# A nanobody against the strand surface of RusA

The surface that the binder covers on endodeoxyribonuclease RusA from *Anaerococcus* is made of β-strands and an adjoining loop. Valines and tyrosines lie there among lysines, arginines and acidic residues.

Target sequence: MKLVLYGNPATKKNSMQIFKNPRTGQPFLTQSKRYKDYARDCGRQITGKYKKNIDYPINLKCVYYRKTKHRVDLTNLLAATCDILSDCGVIKDDNCKIVVSHDGSRVKYDKECPRVEIEIEKMNE

Starting nanobody (VHH) sequence: QLQLVESGGGLVQAGGSMRLSCAASRNIDSFFLGWHRQAPGKQRELVAKIVGRRTVYADSVKGRFTISRDNTKNTVYLQMNSLKVEDTAVYYCAARELLGDHEYWGQGTQVTVSS

The two are predicted to dock like this:
Amino acid sequence: MKLVLYGNPATKKNSMQIFKNPRTGQPFLTQSKRYKDYARDCGRQITGKYKKNIDYPINLKCVYYRKTKHRVDLTNLLAATCDILSDCGVIKDDNCKIVVSHDGSRVKYDKECPRVEIEIEKMNE
Amino acid sequence: QLQLVESGGGLVQAGGSMRLSCAASRNIDSFFLGWHRQAPGKQRELVAKIVGRRTVYADSVKGRFTISRDNTKNTVYLQMNSLKVEDTAVYYCAARELLGDHEYWGQGTQVTVSS
């Protein structure tokens, strides 16, 4: 299974924002609007033909094309993509029994067309 | 394993139009496609590309050039309108498979815009 998700790839970890409780002044963390908007936009692009609810071992290859060359951890990008694919019903769960590897995954750059190119390949392990 | 052959180049008057074609040797549905150009003494530059459902144009050609594809004919087109002398270059068709690292190039076709 191969698909492309347009948009500048976002991470959950680097998108967390610290907010203060207006009543107590105590800090708490929430996901940023950037990650929420990215995840929602990805969901609109994932059509029914990709919603296979995969429950067997896979290699999840992700090639990220980021809008900027700012430093980013590939592992954080992969985690965000796994959550989106799980939430959208492409994979049943993002645990290690389903997503067993990320072989061939990498970060690249494309200012004019930021995206992630995805291949899901069944593993016989 | 993909061969690309450009055609449609030649001599054209400034303000004129020309359509370039790029024939692929096999199905191109899974390919990202583009046109590049190289003017004498200059580096090769992107003119236009198709990345899935998106198109990208160099600022110098926006509104004048249109990239398109016909998957049934395995062909990529570049419609060039309102041509200028600075559009004179060798034009190259390029393709890269989705998730692939290898870029395939055509041999190029000369476009010469005279005043």

All structures and binding effects described here are computed predictions, and none is an experimental measurement. Residues are numbered sequentially along each chain, without an antibody numbering scheme. Every mutation is in the binder, whose binding loops are CDR1, CDR2 and CDR3. Each mutant is made from the running best and compared with it, beginning with the starting design, which has no reliably predicted position on the target.

## 1. Asp101 to Ile

Changing Asp101 to Ile in CDR3 gives a mutant that is inferior by the score. A branched hydrocarbon replaces a carboxylate, but neither design is placed with confidence, so contacts cannot explain the result.

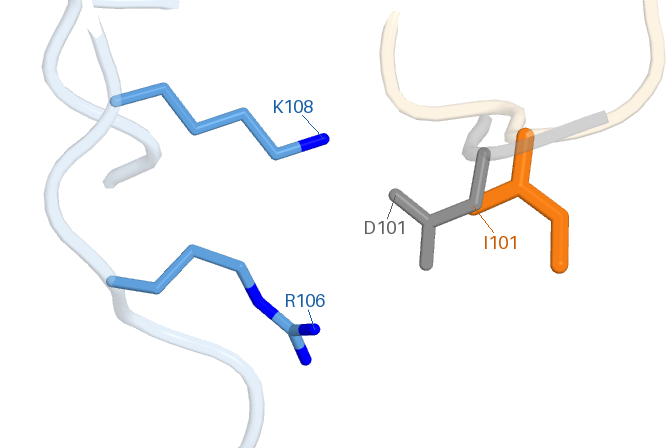
Asp101 to Ile, with the old side chain in gray, the new one in orange, and target residues Arg106 and Lys108 in blue. The close-ups each come from a single predicted structure, whose polar contacts are dashed; some don't hold up in repeat predictions, and the text doesn't count them.

## 2. Gly52 to Met and Arg96 to Val

With Gly52 to Met in CDR2 and Arg96 to Val in CDR3, predicted affinity falls. The first adds bulk at a flexible position and the second removes a positive charge. The binding geometry remains uncertain, and their effects cannot be separated.

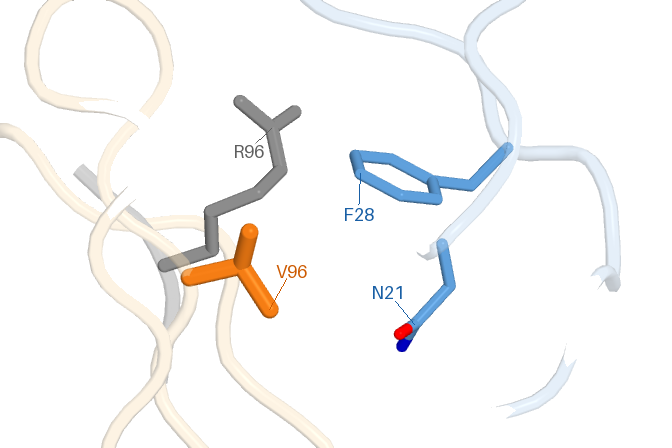
Arg96 to Val with target Asn21 and Phe28, the old binder superimposed on the new pose.

## 3. Arg53 to Ser and Arg54 to Gly

The CDR2 pair Arg53 to Ser and Arg54 to Gly is inferior by the score. Losing these long cationic side chains makes the loop less positive and probably more flexible, but there is no dependable interface from which to read a cause.

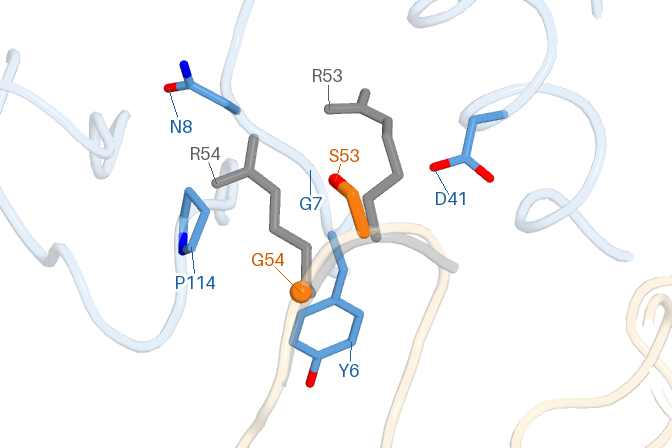
Arg53 to Ser and Arg54 to Gly with target Tyr6, Gly7, Asn8, Asp41 and Pro114, the old binder superimposed on the new pose.

## 4. Leu98 to Arg

On mutation of Leu98 to Arg in CDR3, predicted affinity falls. A charge replaces a hydrophobic group, again without a trustworthy pose to interpret. The starting design remains the running best.

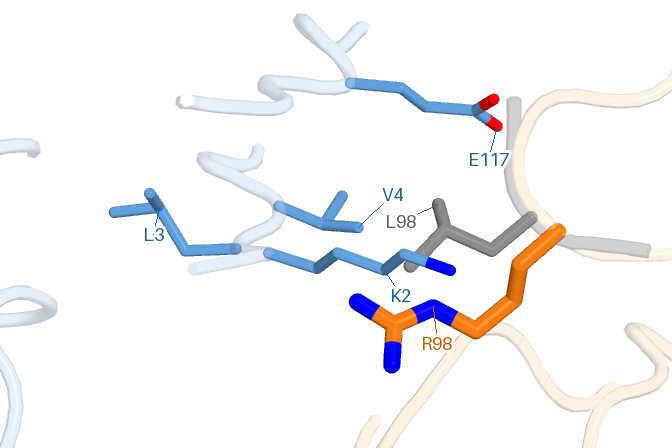
Leu98 to Arg with target Lys2, Leu3, Val4 and Glu117.

## 5. Arg53 to Val

Changing Arg53 to Val in CDR2 gives a mutant that is superior by the score. The nanobody now takes a defined position, in which Val53 rests against target Tyr6 and makes a backbone hydrogen bond to it. Valine is β-branched and favors an extended backbone, which may suit both the strand and its aromatic ring. Serine in mutant 3 lacks these properties, although a second mutation clouds that comparison. Val53 is carried forward.

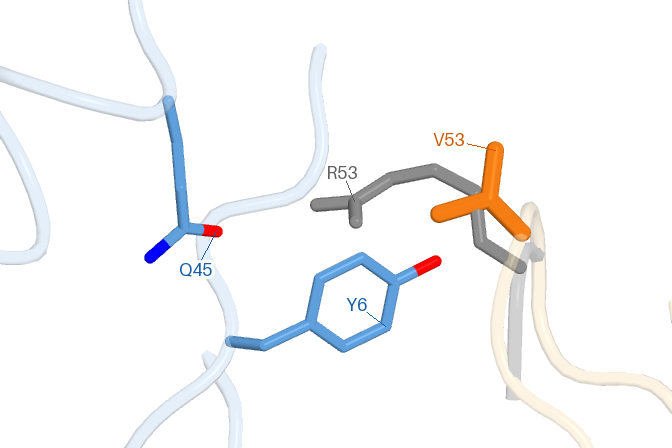
Arg53 to Val with target Tyr6 and Gln45.

## 6. Phe32 to Asn

With Phe32 to Asn in CDR1, predicted affinity rises. The phenyl ring lies against target Glu117, whereas asparagine forms a hydrogen bond with it. A carboxylate is costly to shield from water without a polar partner, so the amide is plausibly the better neighbor. Asn32 joins Val53 in the running best.

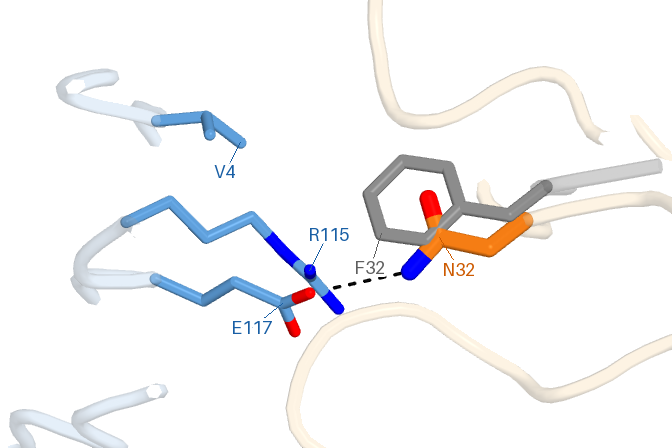
Phe32 to Asn with target Val4, Arg115 and Glu117.

## 7. Lys49 to Ile

Mutating Lys49 to Ile in CDR2 leaves predicted affinity about the same. Lysine forms a salt bridge with target Asp110 but also sits near the like charge of target Arg115. Isoleucine gives up both and only grazes target Cys113, while binder Val51 gains contact with target Tyr6. The gains and losses may roughly cancel. Lys49 is retained.

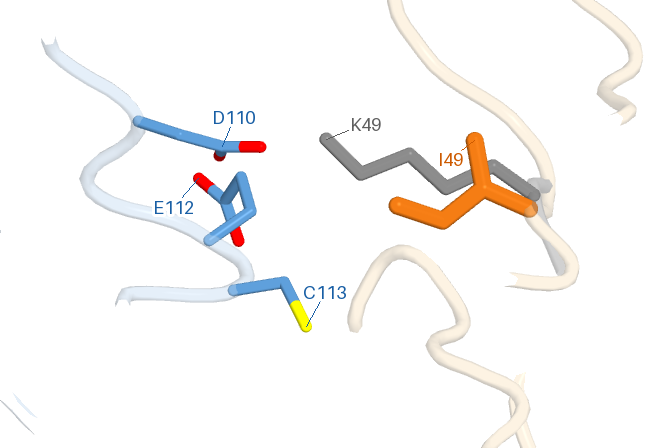
Lys49 to Ile with target Asp110, Glu112 and Cys113.

## 8. Leu98 to Arg

Leu98 to Arg, now made alongside Val53 and Asn32, is far inferior by the score. Leucine nestles against target Lys2, Val4 and Glu117, and with arginine the binder can no longer be placed reliably. Despite the nearby glutamate, a positive charge probably fits poorly beside a valine and a lysine. Leu98 stays.

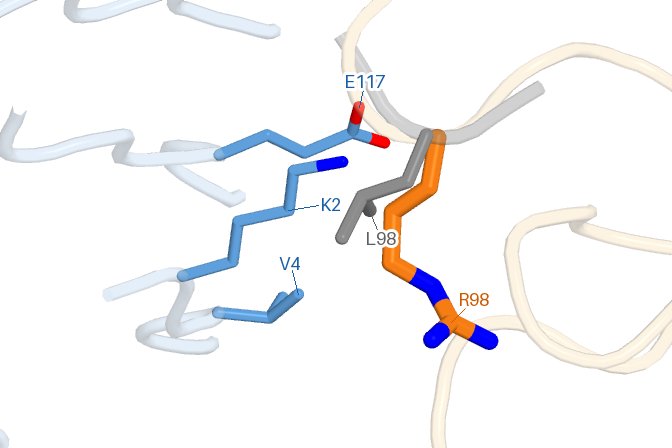
Leu98 to Arg, overlaid on the earlier design's pose, with target Lys2, Val4 and Glu117.

## 9. Arg54 to Trp and Leu99 to Ala

When Arg54 to Trp in CDR2 is combined with Leu99 to Ala in CDR3, predicted affinity falls steeply. In the running best, Arg54 leans on target Tyr6. Leu99 sits among target Lys2, Lys61, Val63, Glu117, Ile118 and Glu119, with backbone hydrogen bonds to Lys61 and Glu117. The mutant has no settled pose. Alanine is probably too small for leucine's space, though the bulky tryptophan may also contribute.

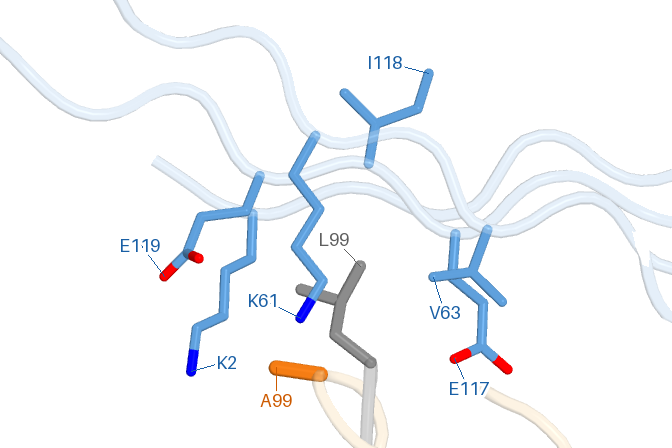
Leu99 to Ala, overlaid on the earlier design's pose, with target Lys2, Lys61, Val63, Glu117, Ile118 and Glu119.

## 10. Leu99 to Ile and Asp101 to Gly

The CDR3 pair Leu99 to Ile and Asp101 to Gly is far inferior by the score. Asp101 forms salt bridges with target Arg106 and Lys108, which glycine cannot replace. Isoleucine keeps leucine's size but branches nearer the backbone, which could disturb its fit against the strands. Either mutation might account for the pose becoming uncertain.

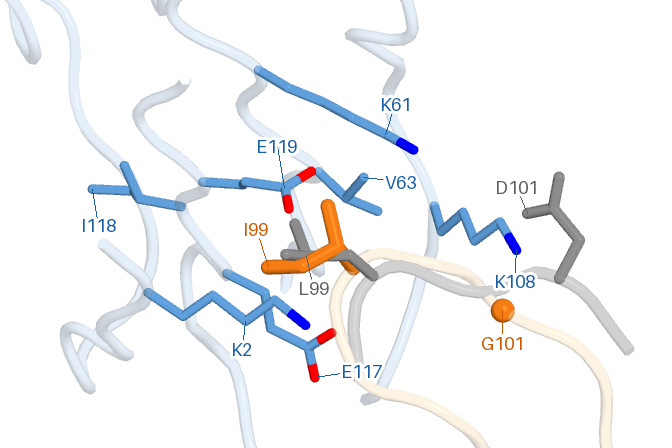
Leu99 to Ile and Asp101 to Gly with target Lys2, Lys61, Val63, Lys108 and Glu117 through Glu119.

## 11. Leu99 to Asn

With Leu99 to Asn alone, predicted affinity falls sharply. The complex is no longer well defined, and here the effect belongs to position 99. Although many of the surrounding target residues are charged, lysine and glutamate have hydrocarbon stems. Leucine probably packs against these and target Val63 better than a polar amide can.

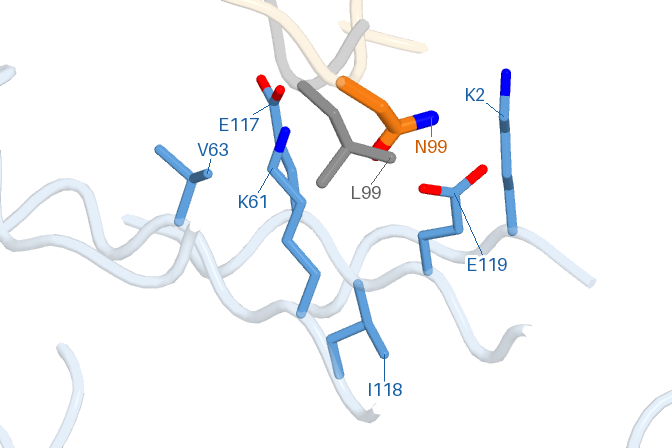
Leu99 to Asn, overlaid on the earlier design's pose, with target Lys2, Lys61, Val63 and Glu117 through Glu119.

## 12. Leu99 to Asp

The Leu99 to Asp mutant is far inferior by the score, and its placement is unreliable. Aspartate could in principle pair with target Lys2 or Lys61. However, it would also approach target Glu117 and Glu119 and give up leucine's nonpolar surface, costs that seem to outweigh any attraction.

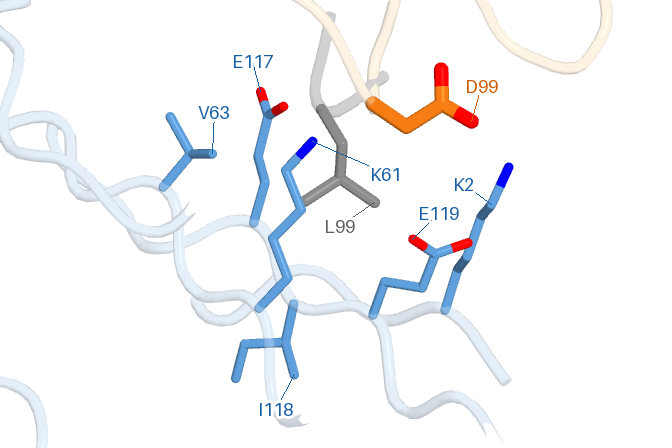
Leu99 to Asp, overlaid on the earlier design's pose, with target Lys2, Lys61, Val63 and Glu117 through Glu119.

## 13. Leu99 to Pro

On mutation of Leu99 to Pro, predicted affinity falls a long way, and no convincing pose remains. Proline is nonpolar, but its ring constrains the main chain and removes the amide hydrogen. It is probably ill suited to a position whose backbone hydrogen-bonds to target Lys61 and Glu117. The running best keeps Leu99.

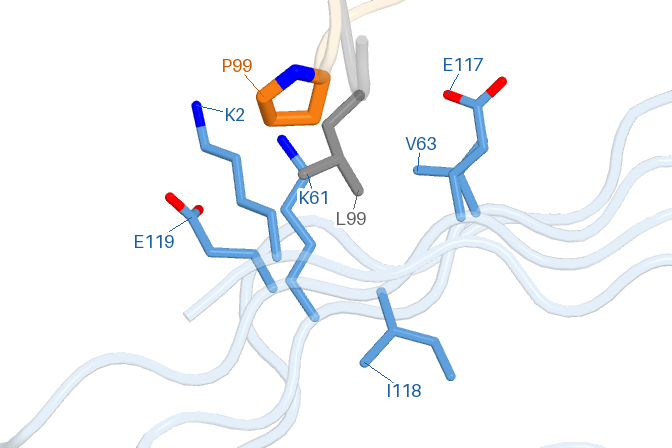
Leu99 to Pro, overlaid on the earlier design's pose, with target Lys2, Lys61, Val63 and Glu117 through Glu119.

## 14. Gly52 to Ala and Arg54 to Leu

Together, Gly52 to Ala and Arg54 to Leu leave the design about level by the score. Glycine only brushes target Tyr6, while alanine reaches target Val4. Leucine preserves arginine's packing against Tyr6 and adds a backbone hydrogen bond to it. Binder Val51 gains packing on that tyrosine as Val53 loses it, so CDR2 appears to rearrange its contacts without net benefit. Neither mutation is kept.

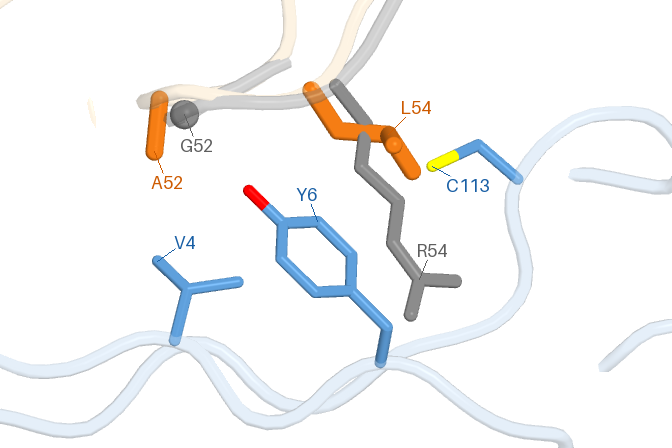
Gly52 to Ala and Arg54 to Leu with target Val4, Tyr6 and Cys113.

## 15. Asn32 to Ser and Leu99 to Tyr

With Asn32 to Ser and Leu99 to Tyr, predicted affinity falls. The shorter serine loses the hydrogen bond to target Glu117. Tyrosine keeps leucine's backbone hydrogen bonds and much of its packing, but lies against target Val4 in place of Lys61 and Val63. Binder Leu98 loses contact with target Lys2 and Glu117, while binder Arg96 gains packing on target Tyr65. A large ring at position 99 thus seems compatible with the pose, and the loss could come from either mutation.

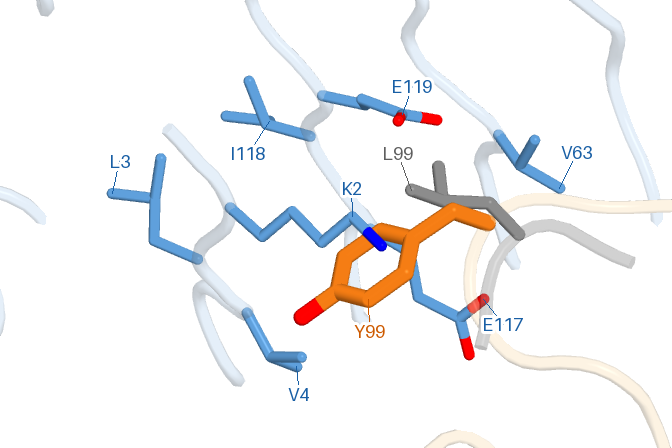
Leu99 to Tyr with target Lys2 through Val4, Val63 and Glu117 through Glu119.

## 16. Arg54 to Val and Val56 to Trp

The CDR2 pair Arg54 to Val and Val56 to Trp is far inferior by the score. In the running best, Arg54 contacts target Tyr6 and Val56 contacts Cys113 in the target loop. The mutant cannot be positioned with confidence. Tryptophan may be too large to sit beside that loop, but its effect is not isolated.

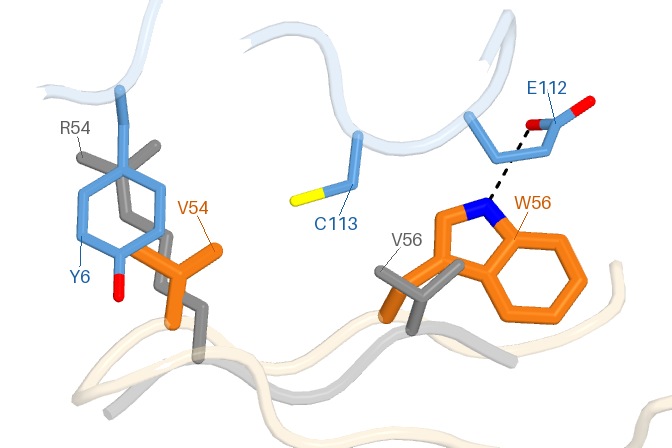
Arg54 to Val and Val56 to Trp with target Tyr6, Glu112 and Cys113.

## 17. Leu98 to Tyr and Asp101 to Gln

When Leu98 to Tyr accompanies Asp101 to Gln, predicted affinity falls. Tyrosine retains leucine's packing partners and adds hydrogen bonds to the backbone of target Leu3 and Ile118, although binder Leu99 loses contact with target Lys2. Glutamine lies against target Arg106, hydrogen-bonds to it, and makes a backbone hydrogen bond to target Lys108. The salt bridges are gone, however, and one reading is that neutral hydrogen bonds do not repay them. The running best is still mutant 6.

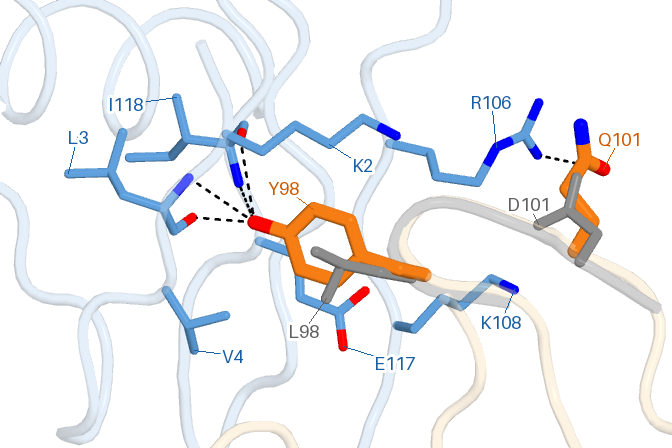
Leu98 to Tyr and Asp101 to Gln with target Lys2 through Val4, Arg106, Lys108, Glu117 and Ile118.

## 18. Gly52 to Ser and Thr55 to Pro

The CDR2 pair Gly52 to Ser and Thr55 to Pro is superior by the score. Serine packs against target Val4, where glycine had only a glancing contact with target Tyr6. Neither threonine nor proline at position 55 touches the target consistently. Since alanine also reaches Val4 in mutant 14 without a net gain, contacts alone do not explain the result, and proline may help by stiffening the loop. Both mutations are carried forward.

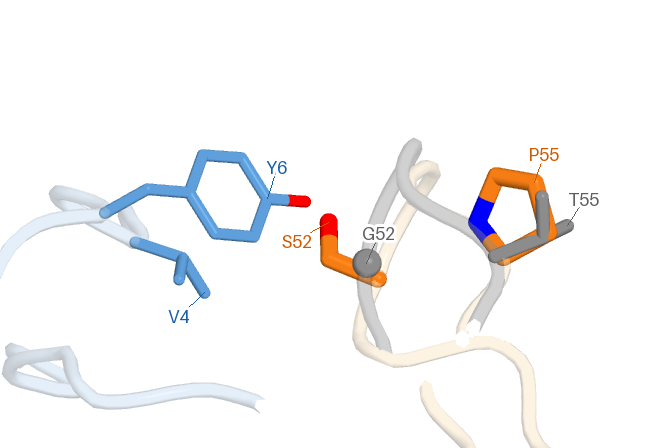
Gly52 to Ser and Thr55 to Pro with target Val4 and Tyr6.

## 19. Ser30 to Asp and Arg96 to Gln

With Ser30 to Asp in CDR1 and Arg96 to Gln in CDR3, predicted affinity rises. Serine has no lasting target contact, whereas aspartate forms a salt bridge with target Lys2. Glutamine keeps arginine's hydrogen bond to target Tyr65, giving up a salt bridge with target Glu117 but removing a positive charge near target Arg115. Binder Gly100 gains a backbone hydrogen bond to target Lys108, while binder Leu98 loses packing on target Lys2 and Val4, and binder Leu99 on target Val63. Better charge matching is a plausible cause, though neither mutation is tested alone. Both are kept.

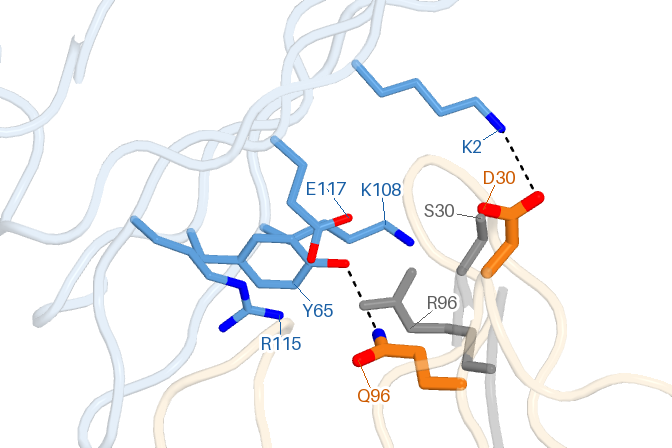
Ser30 to Asp and Arg96 to Gln with target Lys2, Tyr65, Lys108, Arg115 and Glu117.

## What this surface asks of a binder

Mutant 19 is the overall best, far superior to the starting design by the score and with a confidently predicted interface. It carries Ser30 to Asp, Phe32 to Asn, Gly52 to Ser, Arg53 to Val, Thr55 to Pro and Arg96 to Gln.

Final sequence: QLQLVESGGGLVQAGGSMRLSCAASRNIDDFNLGWHRQAPGKQRELVAKIVSVRPVYADSVKGRFTISRDNTKNTVYLQMNSLKVEDTAVYYCAAQELLGDHEYWGQGTQVTVSS

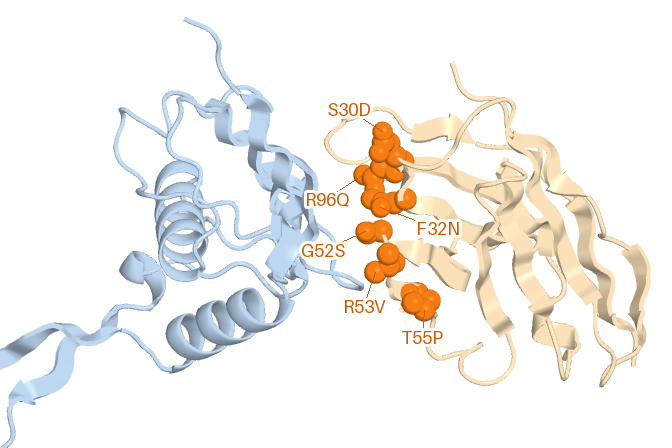
The whole final complex, with the target in pale blue, the binder in pale orange, and side chains that differ from the start as orange spheres.

The predictions favor a nonpolar center in CDR3. Binder Leu99 packs among target Lys2, Lys61 and Glu117 through Glu119 while making backbone hydrogen bonds, and binder Leu98 lies beside it on Glu117. In CDR2 they favor valine at position 53, whose backbone joins those of Val51 and Arg54 in bonding to target Tyr6, and the pairing of a small Ser52 with Pro55. Binder Val56 and framework Leu46 cover the target loop around Glu112.

Around this center, the predictions favor matched polar groups: aspartate at binder position 101 for target Arg106 and Lys108, aspartate at 30 for target Lys2, and neutral amides at 32 and 96 for target Glu117 and Tyr65, respectively. Of these, Asn32 has the clearest support from a single mutation. The salt bridge from binder Lys49 appears replaceable.

The predictions most clearly disfavor asparagine, aspartate or proline at binder position 99 and arginine at 98. With less certainty, because the evidence comes mostly from paired mutations, they also argue against shrinking Leu99, removing the charge at 101, or placing tryptophan at 54 or 56.